The target is a polyketide cyclase from Sphaerotilaceae.

Target sequence: MTATGHRSFGILLAFAFATGGALAAGKTLSVTEKVDVAATPAKTYAAIKDFDSWQNWHPAIGGTEITKGKGNTKGTVRVLTTKDGAKITEELLSHSDSSMSYKYRITDSPLPVTGYVSTLKVAKSKGGSTVTWSSTFKAKEGTSDDDAKKVISGVYRAGLDNLPATVK

Starting minibinder: EEEDLKVMSEEFPKKAFLLIFLWKHEYNRDPEPRANREEFVEEFEKVLKSVYPENMTEEVLEAAIRLFRRALRQ

Modelled complex:
């Protein structure tokens, strides 16, 4: 990488390790993003663990409404409202305080993906803790695989980059 | 600004604002953002058209790009 090797948002995301040849529509895609937090895993997990609390750490999220279920119980459905009013409906698939992780799926959203399943996980690391946000999905018809991945990675970076300041 | 929002109000304003937020975040992470500004604008335009092709008239696209450029100046 050169001293002037500034990478645009799209160039950086294009280095995501998608192996194998690009095929017709329907290829399963994945995105993984991480951030290191200078706090204990328990303290870091406490900031992100509650299914109804993303507005407290993800700067794109303005609010959360629980429309089915309760708390961190499997099957709980939330509607996230972005600060600009877009809505994302999601169902909690699993939640484990002992593994400091949870998995959810999108059931309705303006994001350019289908079949979206995602995991947030906190693990101990040398500097404190590491949060991993990962998913699998397919691009919606009409959206390229690279563009779908860029949007999802952007959502993850916006949230994860805010966590070190939020957890302090 | 109000006119740009008005143009967008019935088609995709909330989706466009989300993309503006995401691309601005990446712009603010860039080590030389002023030098790369036009690259970010070009990439925003490309992705917006790819993600929301059904909502993209020239008028809506131009309004979204103006809003993005304004966001980058803040």
């Amino acid at each position: 990488m050169t001293a002037t090797g500034h990478r645009s948002f799209g160039i950086l995301l294009a280095f995501a390790f998608a192996t194998g040849g690009a095929l017709a529509a329907g290829k399963t895609l994945s995105v993984t993003e991480k951030v290191d937090v200078a706090a204990t895993p328990a303290k870091t997990y406490a900031a992100i663990k509650d299914f109804d609390s993303w507005q407290n750490w993800h700067p794109a999220i303005g609010g959360t409404e629980i429309t089915k279920g309760k708390g961190n119980t499997k099957g709980t459905v939330r509607v996230l409202t972005t600060k600009d009013g877009a809505k994302i409906t999601e169902e909690l698939l699993s939640h484990s305080d002992s593994s400091m992780s949870y998995k959810y799926r999108i059931t309705d959203s303006p994001l350019p993906v289908t079949g979206y399943v995602s995991t947030l996980k906190v693990a101990k690391s040398k500097g404190g803790s590491t949060v991993t946000w990962s998913s699998t999905f397919k691009a919606k018809e009409g959206t390229s695989d690279d563009d779908a991945k860029k949007v999802i990675s952007g959502v993850y970076r916006a949230g994860l980059d805010n966590l070190p300041a939020t957890v302090k | 600004e109000e006119e740009d929002l008005k143009v967008m109000s019935e088609e995709f304003p909330k989706k466009a604002f989300l993309l503006i937020f995401l691309w601005k975040h990446e712009y603010n992470r860039d080590p030389e953002p002023r030098a790369n500004r036009e690259e970010f604008v070009e990439e925003f335009e490309k992705v917006l058209k790819s993600v929301y092709p059904e909502n993209m008239t020239e008028e809506v696209l131009e309004a979204a790009i103006r809003l993005f450029r304004r966001a980058l100046r803040q």

All structures, and every verdict on whether a replacement helped, hurt or left binding alone, were computed rather than measured.

## Step 1: F17L, L18F and F21M

On the binder's second helix, F17 lay against target D84, L18 grazed target A60, T82 and L111, and F21 covered target P59 and A60. With all three replaced, the design ranked far worse than the start.

L17 kept its contact and F18 pressed against target T82, L111 and V155, but M21 held only target A60. Crowding at 18 or loss of the ring at 21 may have been responsible.

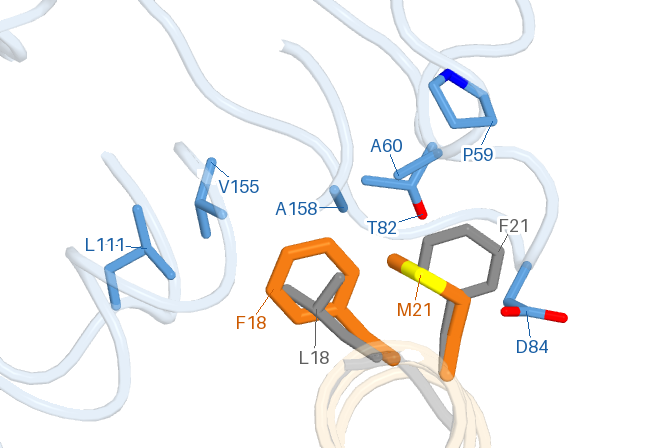
L18F and F21M near target P59, A60, T82, L111 and V155, with old side chains gray, new ones orange and target residues blue. Each close-up shows one of several predicted models, with close polar atoms joined by dashes; the text counts only contacts that most of the models share.

## Step 2: L19I, F21Y and R29Y

Binder L19 touched target V151, F21 sat on target P59 and A60, and R29 formed a salt bridge with target D161. Predicted binding was far weaker than for the starting design.

The variant could not be placed reliably, leaving no new contacts to read. Tyrosine cannot supply arginine's positive charge, though either of the other replacements could also have hurt.

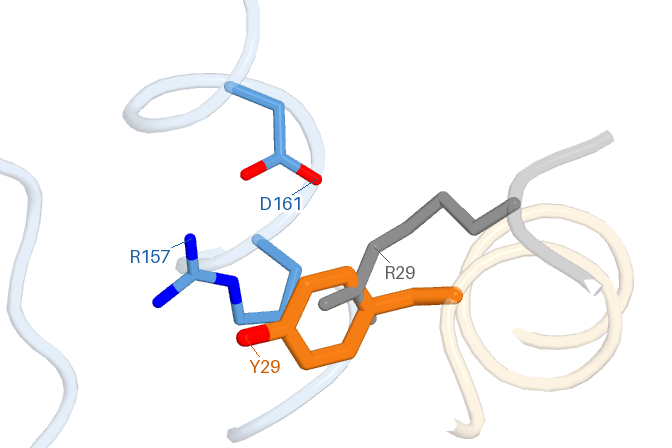
R29Y beside target R157 and D161.

## Step 3: F21E, F40T and S50T

Along with F21, the partner of target P59 and A60, this step changed two residues on the binder's third helix. F40 met target F9, and S50 hydrogen-bonded to target D147 and, through backbone, T143. The result scored far below the start.

No dependable binding arrangement emerged. Putting a carboxylate on a nonpolar patch was plausibly costly, but its effect could not be separated from that of the threonines.

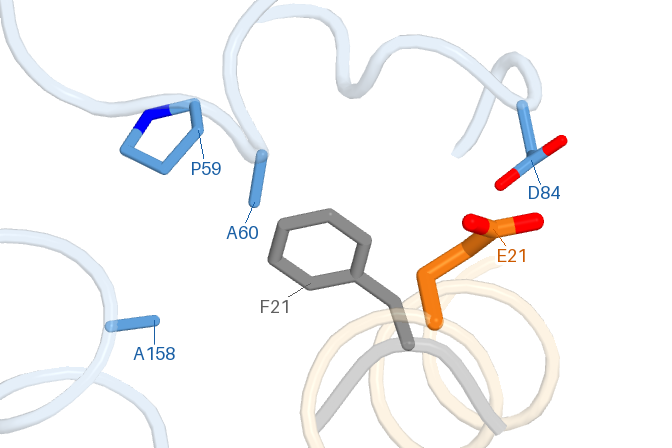
F21E, overlaid on the earlier design's pose, near target P59, A60, D84 and A158.

## Step 4: L18Y

Binder L18, in light contact with target A60, T82 and L111, was replaced alone. This design ranked far worse than the start, which remained the best design so far.

Its position on the target was uncertain. Together with the phenylalanine in step 1, the result suggests that this site has too little room for an aromatic ring.

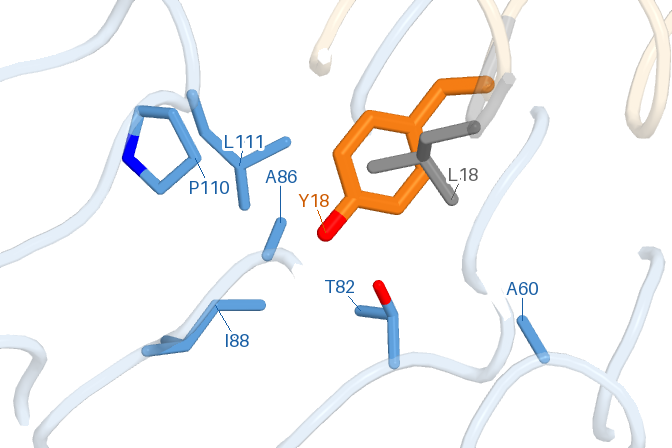
L18Y among target A60, T82, A86, I88, P110 and L111.

## Step 5: F17L, W23F and N55D

Binder F17 rested on target D84, W23 spanned target F9, K150 and V151, and the loop residue N55 had no lasting partner. Predicted binding was stronger than at the start, and all three replacements were carried forward.

L17 still met target D84, while F23 only brushed target K150. Binder S50 gained a hydrogen bond to the backbone of target S144, L19 eased away from target V151, and E43 came near the similarly charged target D147. A smaller ring at 23 may have let the helices settle differently, but no single replacement can be credited.

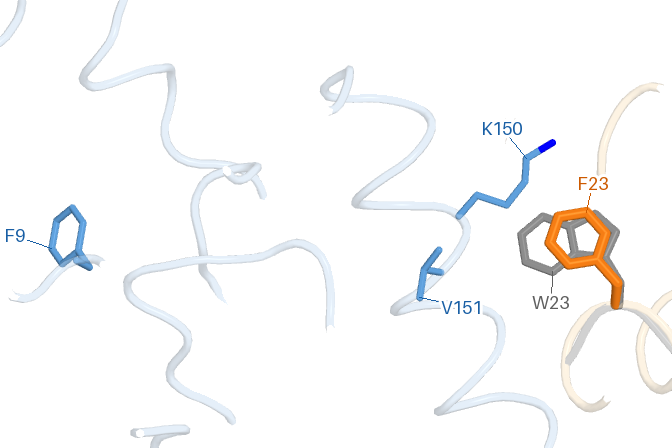
W23F with target F9, K150 and V151.

## Step 6: L17Y, F40Y and K46E

In the best design so far, L17 touched target D84, F40 had no consistent contact, and K46 made a salt bridge with target D147. The variant ranked about level and was not kept.

Y17 retained its contact, Y40 found no partner, and binder R29 stopped leaning on target R157. E46 put a negative charge beside target D147, so the salt bridge was probably dispensable, unless another replacement offset its loss.

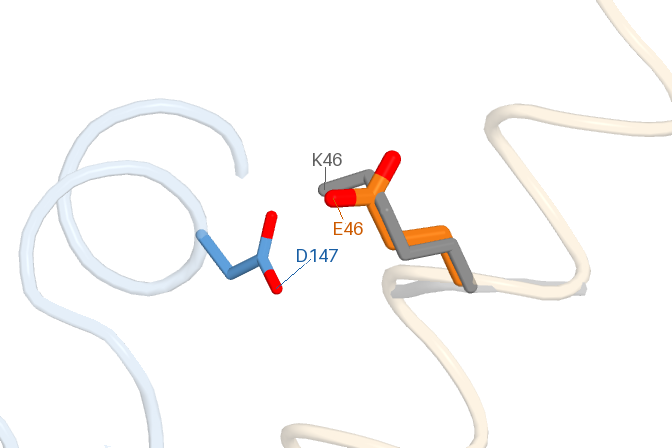
K46E next to target D147.

## Step 7: L19Y, H25N and R29W

Binder L19 skimmed target V151. H25 nestled against target R157, A158 and D161, hydrogen-bonding to the R157 backbone and to D161, while binder R29 lay along that arginine and paired with that aspartate. The replacements scored far below the best design so far.

The prediction gave no trustworthy pose. Disruption of the polar network around target D161 is a reasonable explanation, although extra bulk at 19 could have contributed.

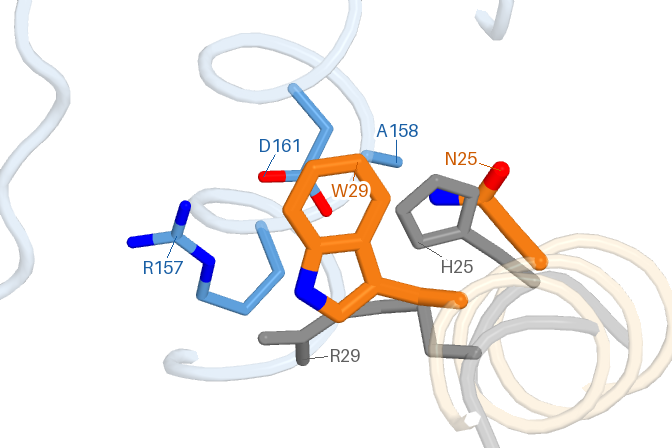
H25N and R29W, superimposed on the earlier design's pose, with target R157, A158 and D161.

## Step 8: D4P, F21Y and E26R

D4, in the binder's first helix, had no regular target contact. F21 covered target P59 and A60, and E26 just reached target G154 and R157. Predicted binding became far weaker.

The binder adopted a different pose. Y21 lay against target P110, L111, P112 and V151 and hydrogen-bonded to the P110 backbone, while R26 bonded to the backbone of target D84. These new bonds apparently did not make up for the arrangement that was lost. Proline may also have disturbed the first helix.

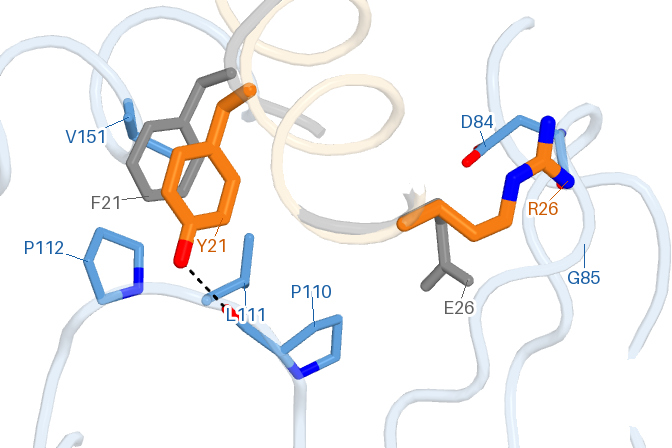
F21Y and E26R near target D84, P110, L111, P112 and V151, with the old binder overlaid on the new pose.

## Step 9: P13A

P13 sat in the binder's second helix without a persistent target partner. The alanine variant ranked better and became the best design so far.

A13 made no lasting contact either, and binder K14 lost its packing against target D84, so the contacts do not explain the gain. Alanine restores the backbone NH that proline lacks and may have steadied the helix carrying much of the interface.

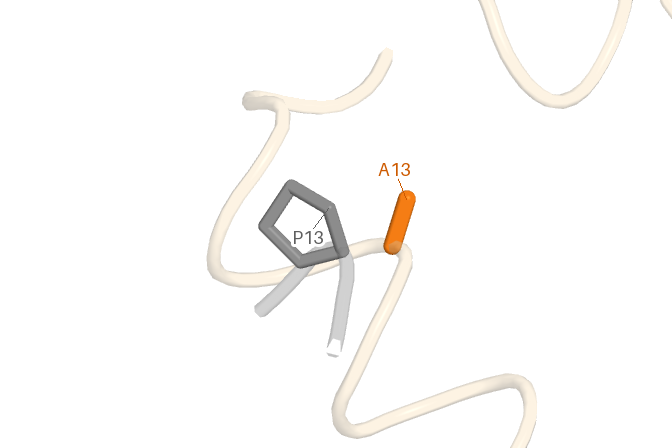
P13A, with no target residue near enough to be drawn.

## Step 10: F21A, F23A and E26D

Binder F21 lay on target P59 and A60, and both F23 and E26 now touched target F9. With all three shortened, the design scored below the best design so far.

The pose shifted, and none of the new side chains held a contact. They were probably too short to reach their former partners.

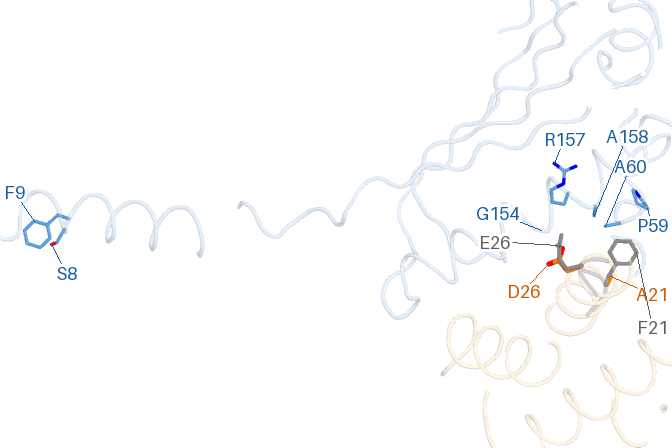
F21A and E26D with target F9, P59, A60, G154 and R157.

## Step 11: K46H

By this point, binder K46 made only glancing contact with target D147. Histidine left predicted binding essentially unchanged, and lysine stayed.

H46 formed a hydrogen bond to that aspartate. As in step 6, the position seemed to matter little, perhaps because water competes well for such polar contacts.

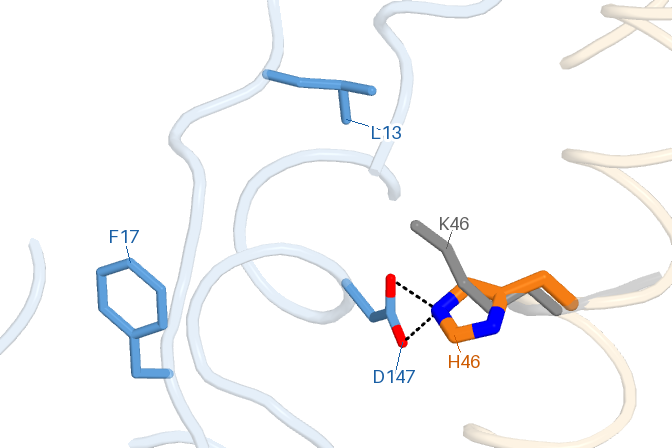
K46H with the target's L13, F17 and D147.

## Step 12: R29E, F40L and E43Y

Binder R29 paired with target D161, and F40 touched target F9. E43 lay against target F9 and K150, forming a salt bridge with the lysine while sitting near target D147. This combination ranked worse than the best design so far.

E29 faced a like charge in target D161, L40 lost its contact, and Y43 kept only packing against target K150. Binder E26 picked up a salt bridge to that lysine, apparently too little to offset the lost charge pairs and packing.

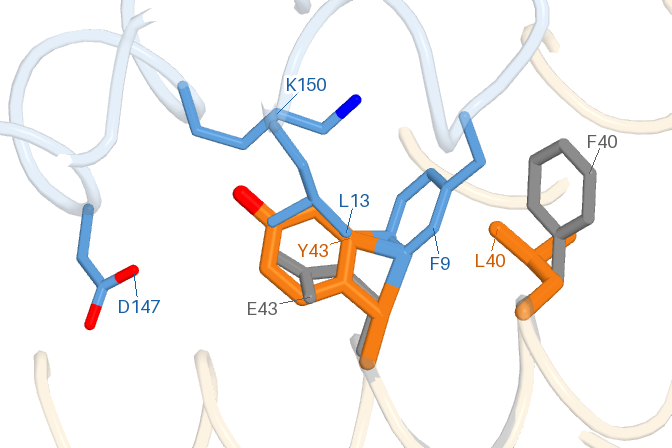
E43Y and F40L near target F9, L13, D147 and K150.

## Step 13: L22S

Binder L22 made a hydrophobic contact with target V155. With serine there, predicted binding was weaker.

S22 touched target G154 instead. Binder K14 gained a hydrogen bond to the backbone of target G85, F21 reached target A158, and V51 reached target D147. These additions seemingly counted for less than covering the valine with a nonpolar side chain.

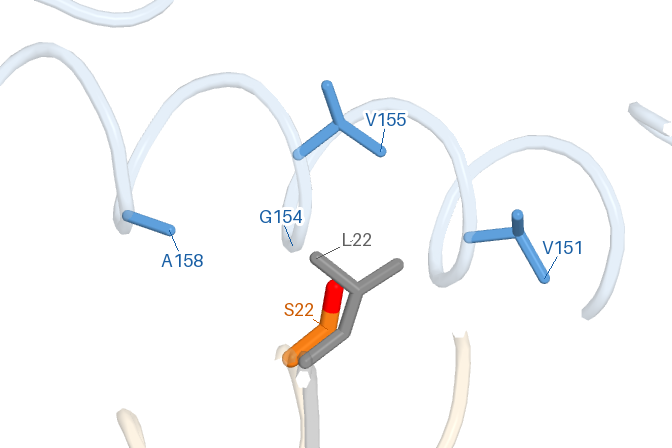
L22S beside target V151, G154, V155 and A158.

## Step 14: L17A

Binder L17 leaned on target D84. The variant scored about the same as the best design so far and was not carried forward.

A17 still touched the aspartate, as phenylalanine, leucine and tyrosine had, suggesting that this contact needs little beyond the first side-chain carbon.

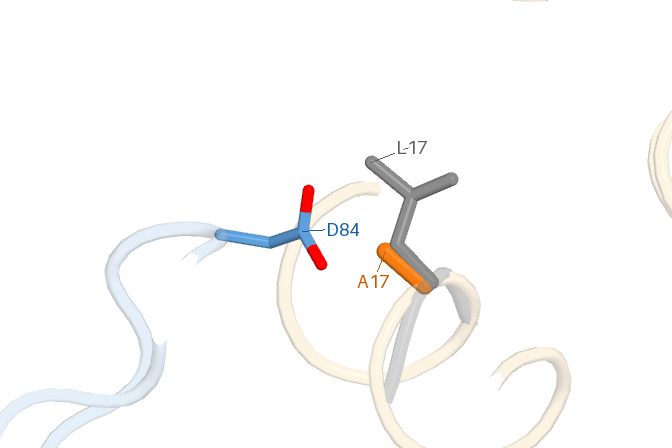
L17A next to target D84.

## Step 15: N36K

N36, on the binder's third helix, had no stable contact with the target. Lysine made no appreciable difference to the ranking, so asparagine was retained.

K36 found no partner either, which probably explains the indifference.

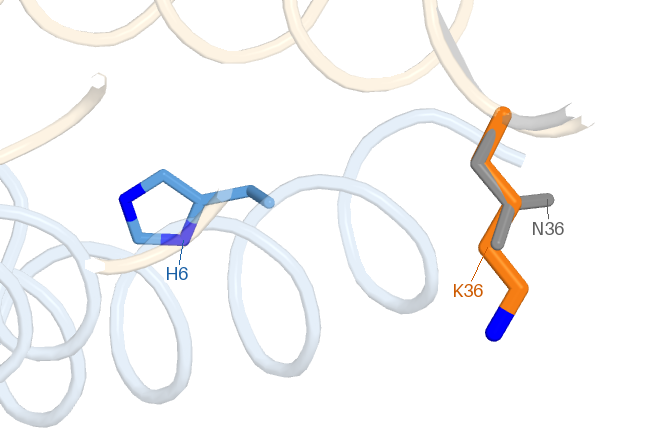
N36K with target H6.

## The resulting design

The best design overall came from step 9. It carried P13A, F17L, W23F and N55D, ranked far better than the start, and had a confidently predicted interface.

Final sequence: EEEDLKVMSEEFAKKALLLIFLFKHEYNRDPEPRANREEFVEEFEKVLKSVYPEDMTEEVLEAAIRLFRRALRQ

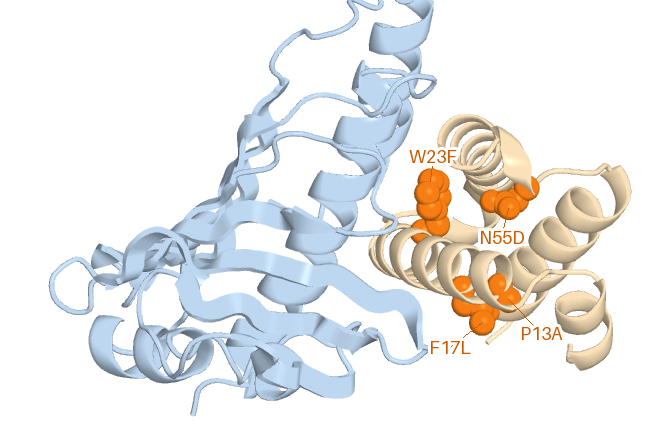
The whole final complex, with the target pale blue, the binder pale orange and side chains changed from the start as orange spheres.

## What this target wants from a binder

The predictions favor a second helix with well-fitted nonpolar side chains: leucine at 18 against target T82, phenylalanine at 21 on target P59 and A60, and leucine at 22 on target V155. Binder F23 and F40 both met target F9. Single replacements support the choices at 18 and 22. Every design that replaced F21 fared worse, though always with other changes present.

Around this core, the favored design kept H25 and R29 bonded to target D161, E43 paired with target K150, S50 bonded to target T143 and D147, and Y52 bonded to the backbone of target P110. None of these was tested alone. Alanine was preferred to proline at binder position 13, while 17, 36 and 46 tolerated change.

The predictions argue against an aromatic ring at 18 or a small polar residue at 22 and, less directly, against trimming the rings at 21 and 23 or breaking the charge pairs with target D161 and K150.